Side-chain replacements in a minibinder against an adenylate kinase isoenzyme 6 homolog

This site on the adenylate kinase isoenzyme 6 homolog from Dikarya mixes exposed hydrophobic side chains with many aspartates and glutamates. The chemical problem is to cover nonpolar surface without stripping water from charged groups and leaving them unpartnered. All structures and outcomes described here are computed predictions, not experimental measurements.

Target sequence: MPRKQPNIVVTGTPGVGKTSHCELLTSSTGLTHLSMNTIVKEKGCHEGWDEEYQSYTVDEDKLLDVLEDSYDVPTTGGYILDWHACDIFPESWIDLVVVLRTDSTKLYDRLKARKYSERKLQENLDSEIMEVLLQEAREGFPGEGMVVELRSDEADEIEGNVQRITEWVSKWKEDREVQDDDDGD

Starting binder, 66 residues: MSRAERKRQQEELRRRADPILKRIFAAREAGGISPEEAAALVAEIEEQFAGNPPKEQLLRIVRSLL

Predicted structure:
Amino acid sequence: MPRKQPNIVVTGTPGVGKTSHCELLTSSTGLTHLSMNTIVKEKGCHEGWDEEYQSYTVDEDKLLDVLEDSYDVPTTGGYILDWHACDIFPESWIDLVVVLRTDSTKLYDRLKARKYSERKLQENLDSEIMEVLLQEAREGFPGEGMVVELRSDEADEIEGNVQRITEWVSKWKEDREVQDDDDGD
Amino acid sequence: MSRAERKRQQEELRRRADPILKRIFAAREAGGISPEEAAALVAEIEEQFAGNPPKEQLLRIVRSLL
């Protein structure tokens, strides 16, 4: 049986507002927000702390195992997968990839406020201006309409983005319900 | 273009962009950039990134410092 609820990746460089979008999406869609950072830490999906980057070295295979075995992501569905990447998720698990983009000057200021090391800050800015995530999303999820690029420079854009995604979720669920309805005749 | 070729191109463009980004944000921390410095950066960016994704973003940042 195909899943009856969609799985959505919300991705973007750290600082673009992924968490804010996901929190509002949870409220508006009823989908369950899964923070990959939280799962990596709480479920031990890592190989330890990297002092140079001030982050966990993620064990991607273990993370995917947890998502499949503990959350049943591919079968149950209904998750918002919040992560700064997207290429680890199998294409068959995902119904929409949202790539959030933020102006590089604003992103710089947000990352400085987070006290990122100069190296970590520089790598994230380089990736953002190179459009690495967008290219990876389009490469990994080539289906028509699978990847949506949304701007997140200002707080008032978040609500419009959330409404657009919420409308997509409603239509996706409607299409699945129509497919499952018996003929009443 | 293969995935490996695309990743190699991305890495090369990143190597070119990294020092330019450092110069731009150092100038911002110092209170801005002179029009002469901005013109030099614009010329360098146009030369190094013609037809590639980082060009327009880098130019936008330089202009914002004026």
């Amino acid at each position: 049986m195909p899943r009856k609820q969609p799985n959505i990746v919300v991705t973007g460089t750290p600082g673009v507002g992924k968490t804010s979008h996901c929190e509002l999406l949870t409220s508006s869609t009823g989908l369950t927000h899964l923070s990959m950072n939280t799962i990596v830490k709480e479920k031990g999906c890592h190989e330890g702390w990297d002092e140079e980057y001030q982050s966990y070295t993620v064990d991607e295979d273990k993370l995917l195992d947890v998502l499949e075995d503990s959350y049943d992501v591919p079968t149950t569905g209904g998750y918002i997968l919040d992560w700064h990447a997207c290429d680890i998720f199998p294409e068959s698990w995902i119904d929409l990839v949202v790539v959030l983009r933020t102006d590089s000057t604003k992103l710089y200021d947000r990352l400085k406020a987070r006290k990122y090391s100069e190296r970590k800050l520089q790598e994230n800015l380089d990736s953002e201006i190179m459009e690495v995530l967008l290219q990876e999303a389009r490469e990994g999820f080539p289906g028509e309409g699978m990847v949506v690029e949304l701007r997140s420079d200002e707080a008032d854009e978040i609500e419009g983005n959330v409404q657009r995604i919420t409308e997509w979720v409603s239509k996706w669920k409607e299409d699945r319900e129509v497919q499952d309805d018996d003929d009443g005749d | 273009m293969s995935r490996a070729e695309r990743k190699r191109q991305q890495e090369e463009l990143r190597r070119r962009a990294d020092p330019i980004l450092k110069r731009i944000f150092a100038a911002r921390e110092a209170g801005g950039i002179s029009p002469e410095e901005a013109a030099a950066l614009v010329a360098e960016i146009e030369e190094q990134f013609a037809g590639n994704p980082p060009k327009e973003q880098l130019l936008r940042i330089v202009r914002s410092l004026l």

The binder starts with helices 1 and 3 against the target. Its Leu13, Leu21, Pro54 and Leu58 gather around target Ile129 and Met130, its Phe25 rests on target Thr105 and Tyr108, and basic residues along helix 1 pair with target Asp109, Glu136 and Glu139. Each round modifies the baseline, meaning the best design so far.

In round 1, introducing L13F, D18N, P54L and Q57L lowers the binder's predicted affinity. The variant cannot be placed reliably, so only the old contacts offer clues. Leucine cannot reproduce the hydrogen bond from binder Gln57 to target Ser104, and larger side chains at binder positions 13 and 54 may crowd target Met130. No single replacement can be blamed, and the starting design remains the baseline.

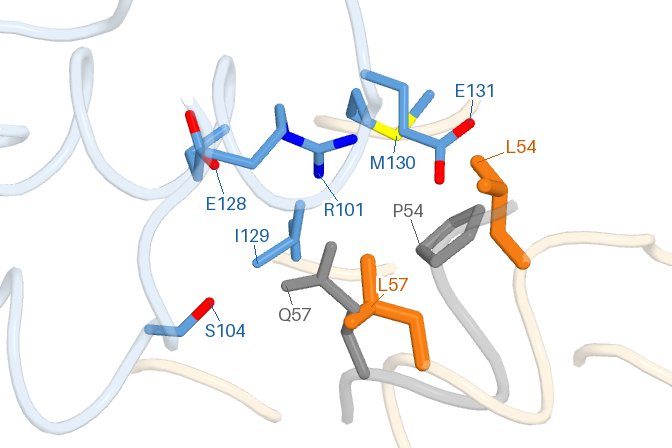
Q57L and P54L are laid onto the earlier pose near target Ser104, Ile129 and Met130, with old side chains gray, new ones orange and target residues blue. The close-ups each come from a single predicted structure, whose polar contacts are dashed; the text goes by what most predictions agree on, which may be fewer bonds.

When round 2 introduces R6Q and L21R, the modelled complex is about as tight as before. Binder Gln6 gives up the salt bridge to target Glu139. Binder Arg21 keeps leucine's contact with target Ile129, reaches Leu125 and hydrogen-bonds to Gln122, suggesting that its hydrocarbon stem can stand in for leucine. Other contacts are lost, including the salt bridge to target Glu136, and the baseline stays.

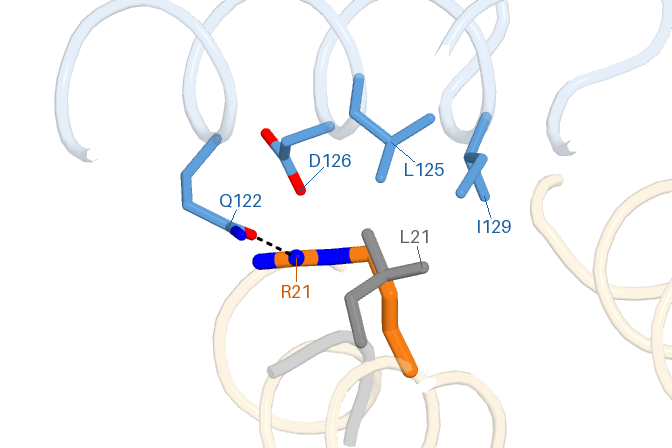
L21R is shown with target Gln122, Leu125, Asp126 and Ile129.

With F25R and L58Y in place in round 3, the binder is predicted to underperform the baseline, and its position is uncertain. Arginine puts a charge where binder Phe25 lay against target Thr105 and Tyr108, while tyrosine adds bulk where binder Leu58 met target Ile129. Either could spoil a nonpolar fit, and neither is kept.

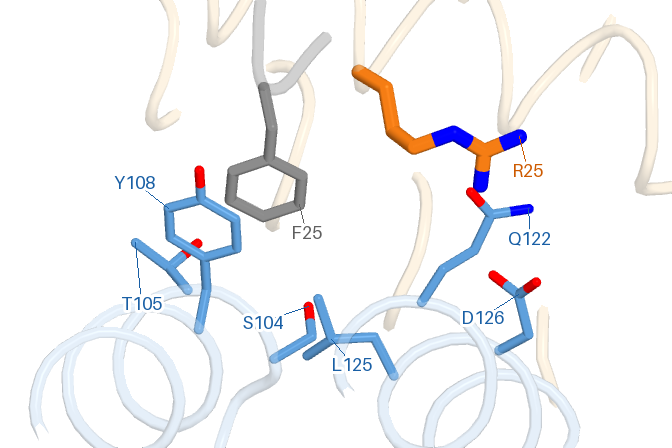
F25R is shown near target Ser104, Thr105, Tyr108 and Leu125.

Introducing D18S and Q48N in round 4 raises the computed affinity. Binder Asp18 hydrogen-bonds to target Gln122 but sits close to the like charge of target Asp126. Serine holds Gln122 through a backbone hydrogen bond and also bonds to Asp126, while binder Ile61 gains contact with target Thr105. Turning repulsion into a hydrogen bond is the likely benefit, since binder position 48 makes no lasting contact, but the replacements are not tested apart. Both enter the baseline.

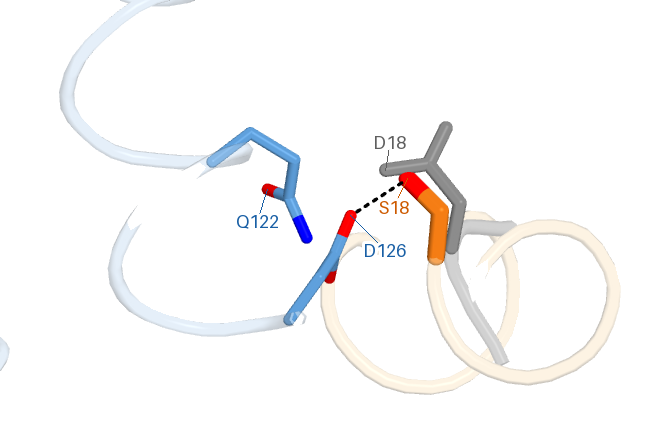
D18S is shown with target Gln122 and Asp126.

When Q10F and L13W are introduced in round 5, the predicted complex is weaker. Binder Phe10 trades a hydrogen bond to target Gln135 for packing against Asp126, Ser127, Met130 and Val132, and binder Trp13 stays on Met130. However, binder Gln57 loses its hydrogen bonds to target Ser104, and binder Ser18 its bond to target Gln122. The large rings may shift the binder at the expense of these distant contacts. The pair is dropped.

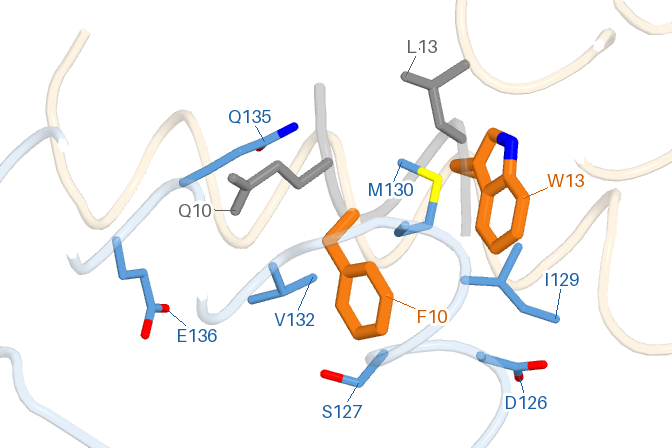
Q10F and L13W are shown with target Asp126, Met130, Val132 and Gln135.

With L13R and F25L in place in round 6, the binder is expected to fall far below the baseline, which stays. No dependable arrangement emerges. Arginine brings charge to the nonpolar contact between binder Leu13 and target Met130, and leucine lacks the broad face that binder Phe25 presents to target Ser104, Thr105 and Tyr108. Either change could account for the loss.

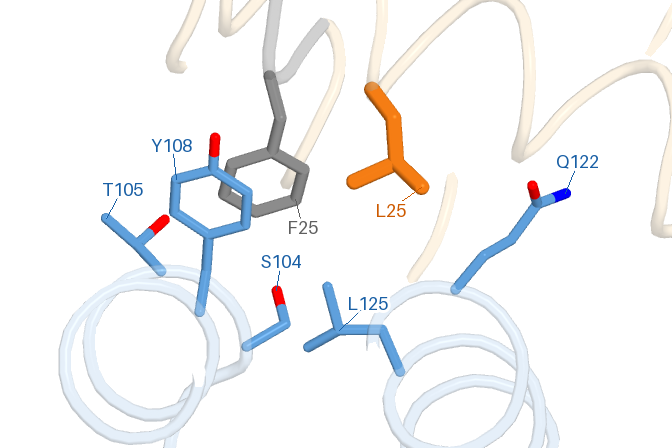
F25L is shown near target Ser104, Thr105 and Tyr108.

Introducing K22N and Q57F in round 7 sharply lowers predicted affinity and leaves the binding geometry unresolved. Asparagine is shorter than binder Lys22, which leans on target Gln122. Phenylalanine might still touch target Ile129, but it cannot make the hydrogen bonds from binder Gln57 to the side chain and backbone of target Ser104, a plausible cost. Both replacements are discarded.

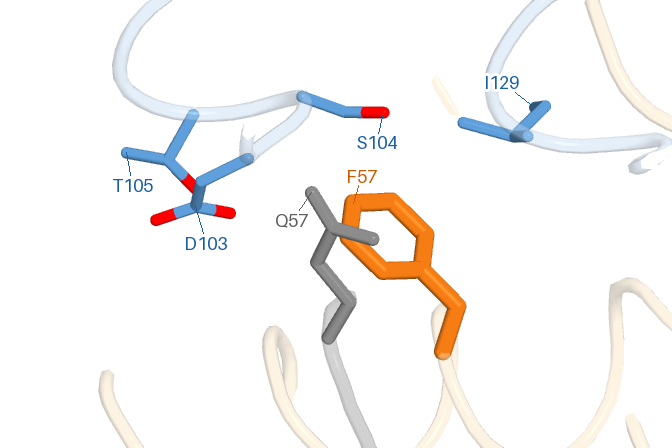
Q57F is shown with target Asp103, Ser104, Thr105 and Ile129.

When round 8 introduces R14W and F25I, the computed complex is far weaker, with no trustworthy structure. Binder Arg14 lies along target Asp126 and Met130, and tryptophan removes its positive charge from an acidic neighborhood. Isoleucine swaps the flat ring of binder Phe25 for a branched chain that may fit poorly against target Tyr108. The baseline is unchanged.

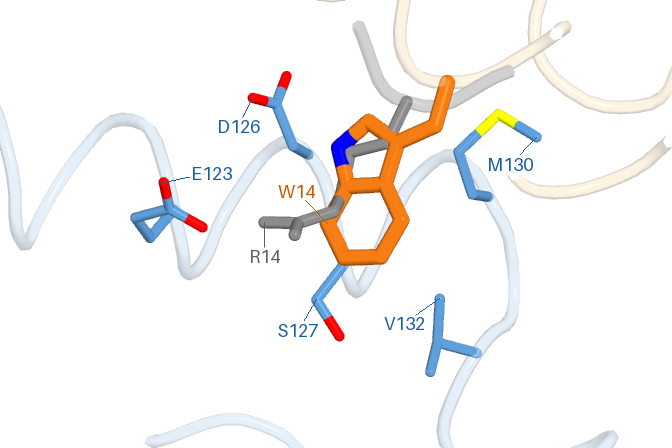
R14W is shown near target Glu123, Asp126, Ser127 and Met130.

With K7W and F25Y in place in round 9, the binder is predicted to trail the baseline by a wide margin and cannot be positioned with confidence. Tryptophan cannot keep the salt bridge from binder Lys7 to target Glu136. Tyrosine preserves the ring at binder position 25 but adds a hydroxyl that may lack room or a partner. Their effects cannot be separated, and neither goes forward.

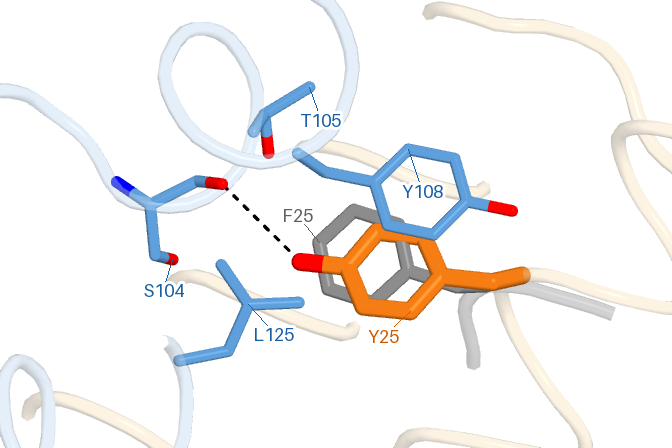
F25Y is shown with target Ser104, Thr105, Tyr108 and Leu125.

Introducing Q10R, A17L, N52T and K55F in round 10 raises the modelled affinity. Binder Arg10 keeps the hydrogen bond to target Gln135 and adds a salt bridge to Glu139. Where binder Ala17 only grazes target Met130, leucine spreads across Asp126, Ile129 and Met130, probably filling a gap over the hydrophobic patch. Binder positions 52 and 55 have no persistent target contact before or after. The credit cannot be assigned, and all four join the baseline.

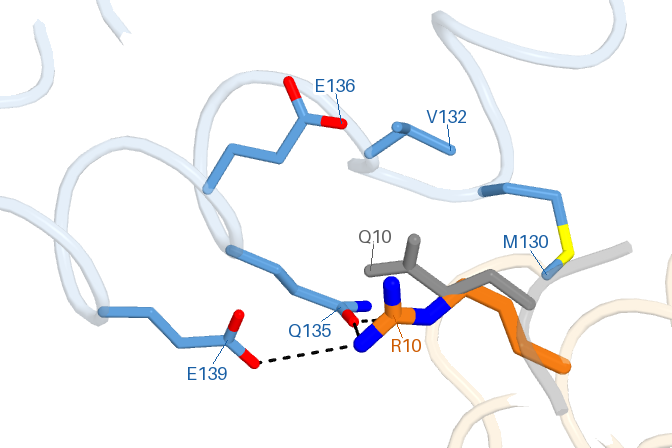
Q10R is shown with target Met130, Gln135, Glu136 and Glu139.

When R10I, E29I, P53K and I61K are introduced in round 11, the predicted complex is weaker. Binder Ile10 touches target Met130 but forfeits the polar links to Gln135 and Glu139, and binder Ile29 stays against target Tyr108 without the former hydrogen bond. Binder Lys53 meets target Gln135 in place of Met130 and Glu131. Binder Lys61 exchanges packing on target Thr105 for hydrogen bonds to it and Ser104, perhaps competing with binder Gln57, which loses its bond to the Ser104 backbone. None is retained.

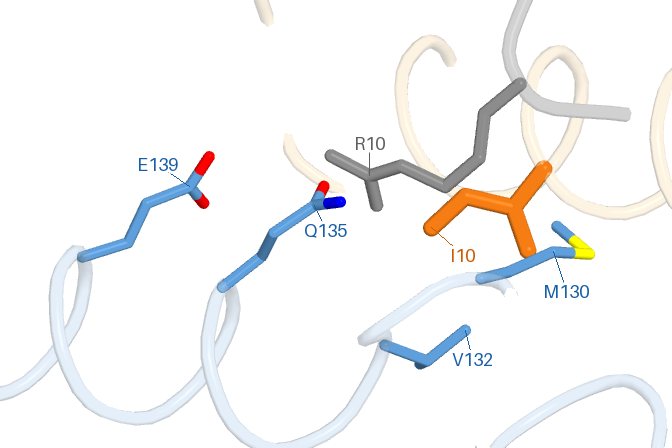
R10I is shown with target Met130, Val132, Gln135 and Glu139.

With L13D and L58Y in place in round 12, the binder is expected to do far worse than the baseline, which stands. Binder Asp13 still touches target Met130 and binder Tyr58 still touches target Ile129, but a contact need not be favorable. A carboxylate against methionine on an acidic surface is probably costly, and the larger tyrosine may displace helix 3. Consistent with a shift, binder Gln57 loses its bond to the backbone of target Ser104.

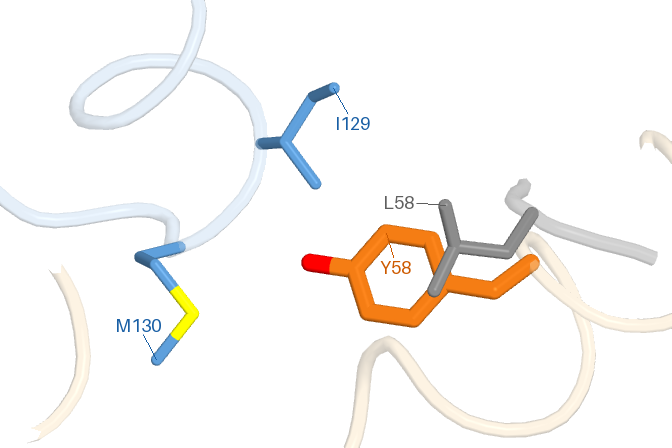
L58Y is shown with target Ile129 and Met130.

Introducing A43R and E56D in round 13 raises predicted affinity, and both are carried forward. Neither binder position engages the target steadily, before or after, so their own contacts do not explain the gain. Elsewhere, binder Arg10 gains packing on target Met130 and Val132 and a salt bridge to Glu136, while binder Leu21 leaves target Asp126. Added positive charge may suit the acidic target, but that is conjecture.

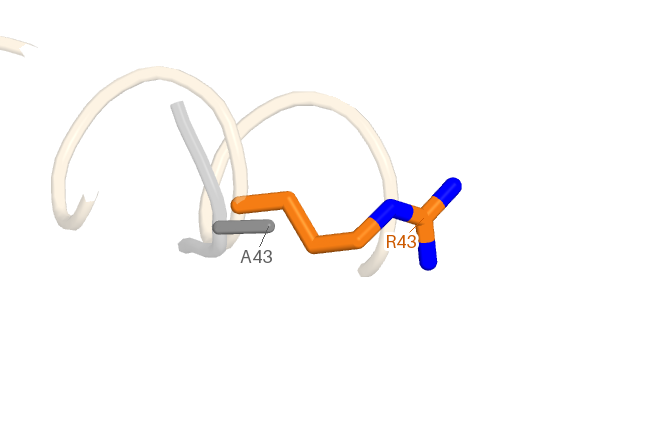
A43R is shown with no target residue close enough to be drawn.

When round 14 introduces E29N and P54R, the modelled complex is far weaker and its arrangement doubtful. Asparagine may be too short to reach target Tyr108 as binder Glu29 does. Arginine replaces the compact binder Pro54 with a long, charged chain over target Ile129 and Met130, and could also unsettle the start of helix 3. Both are set aside.

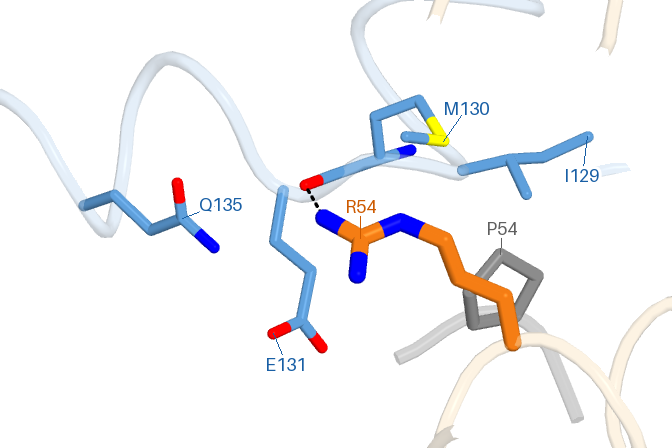
P54R is shown with target Ile129, Met130, Glu131 and Gln135.

With R10Q and L66V in place in round 15, the binder is predicted to outbind the baseline and takes its place. The restored binder Gln10 gives up arginine's salt bridge to target Glu136 but keeps the packing on Met130 and Val132 and the hydrogen bond to Gln135. Binder Lys7 now pairs with Glu136, and binder Arg14 gains a hydrogen bond to target Ser127, so a charge at position 10 seems dispensable here. Binder residue 66 makes no stable contact, though an indirect contribution remains possible.

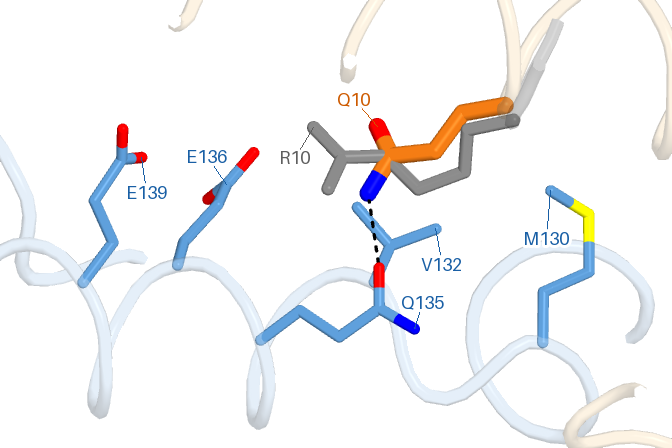
R10Q is shown with target Met130, Val132, Gln135 and Glu136.

Introducing R6H and L21S in round 16 leaves the computed affinity about the same, so the baseline stays. Binder His6 holds target Glu139 by a hydrogen bond instead of a salt bridge. Binder Ser21 trades packing on target Leu125 and Ile129 for hydrogen bonds to Gln122 and Asp126. Binder Glu29 gains a salt bridge to target Lys112, while binder Arg14 and Gln10 lose links to target Asp126 and Gln135, respectively. These exchanges appear to cancel.

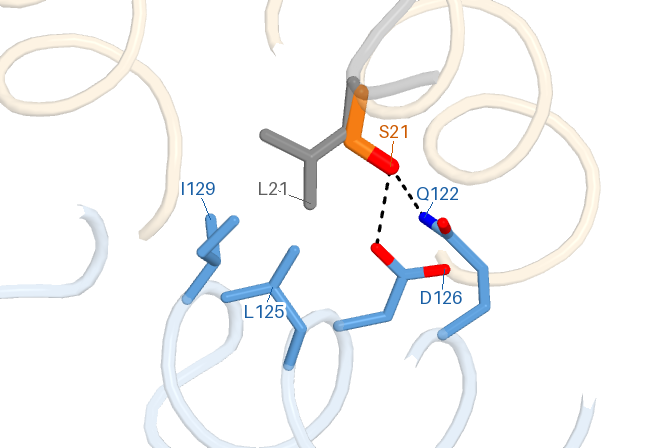
L21S is shown with target Gln122, Leu125, Asp126 and Ile129.

When L17E, R28A, Q57D and L58R are introduced in round 17, the predicted complex is far weaker and has no reliable geometry. Charges replace binder Leu17 and Leu58 against target Ile129, alanine removes the salt bridge from binder Arg28 to target Asp109, and binder Asp57 would sit near target Asp103. Each is a plausible liability, and none is adopted.

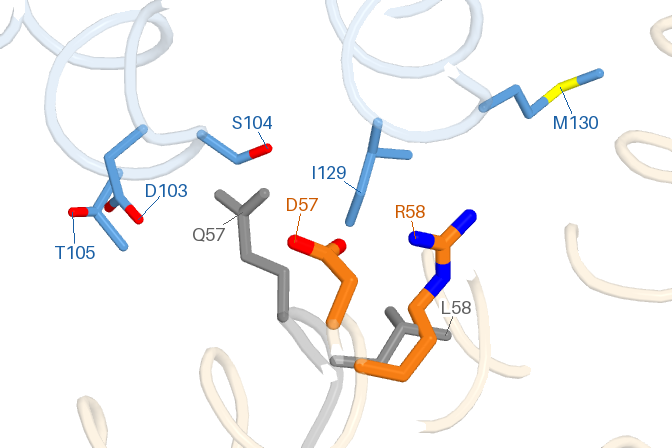
Q57D and L58R are laid onto the earlier pose near target Asp103, Ser104, Ile129 and Met130.

The best design is the one from round 15, predicted to bind far better than the start. It carries A17L, D18S, A43R, Q48N, N52T, K55F, E56D and L66V, with position 10 back at glutamine.

Final binder: MSRAERKRQQEELRRRLSPILKRIFAAREAGGISPEEAAALVREIEENFAGTPPFDQLLRIVRSLV

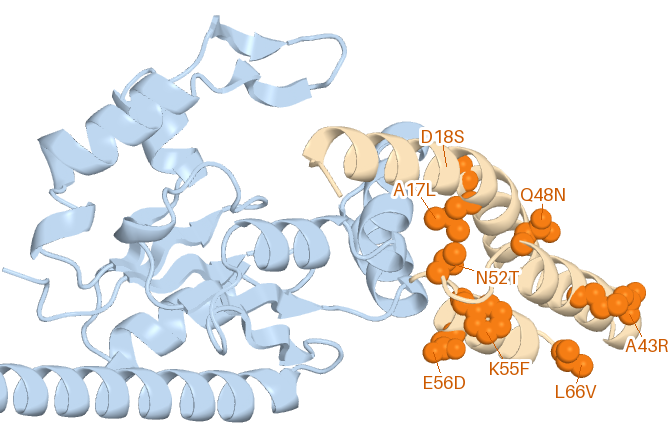
The final complex is shown with the target pale blue, the binder pale orange and the side chains that differ from the start as orange spheres.

The predictions favor a binder that covers target Ile129 and Met130 with moderately sized nonpolar side chains, here Leu13, Leu17, Pro54 and Leu58. They also favor binder Phe25 against target Thr105, Tyr108 and Leu125, and binder Gln57 hydrogen-bonded to target Ser104. Every variant that replaces Phe25 or Gln57 fares worse, although each carries other changes too.

Around that core, the favored binder residues are polar and matched to their neighbors: a small, neutral Ser18 and a basic Arg14 beside target Asp126, Gln10 reaching target Gln135, and Glu29 bonded to target Tyr108. Binder Arg6, Lys7 and Arg28 answer target Glu139, Glu136 and Asp109, respectively. Binder positions 6 and 21 look tolerant, at least when changed together. The predictions argue against charges or bulky rings in place of the four nonpolar core residues, against an acid facing target Asp126, and against giving up the hydrogen bonds at binder positions 10, 29 and 57 for hydrophobic bulk.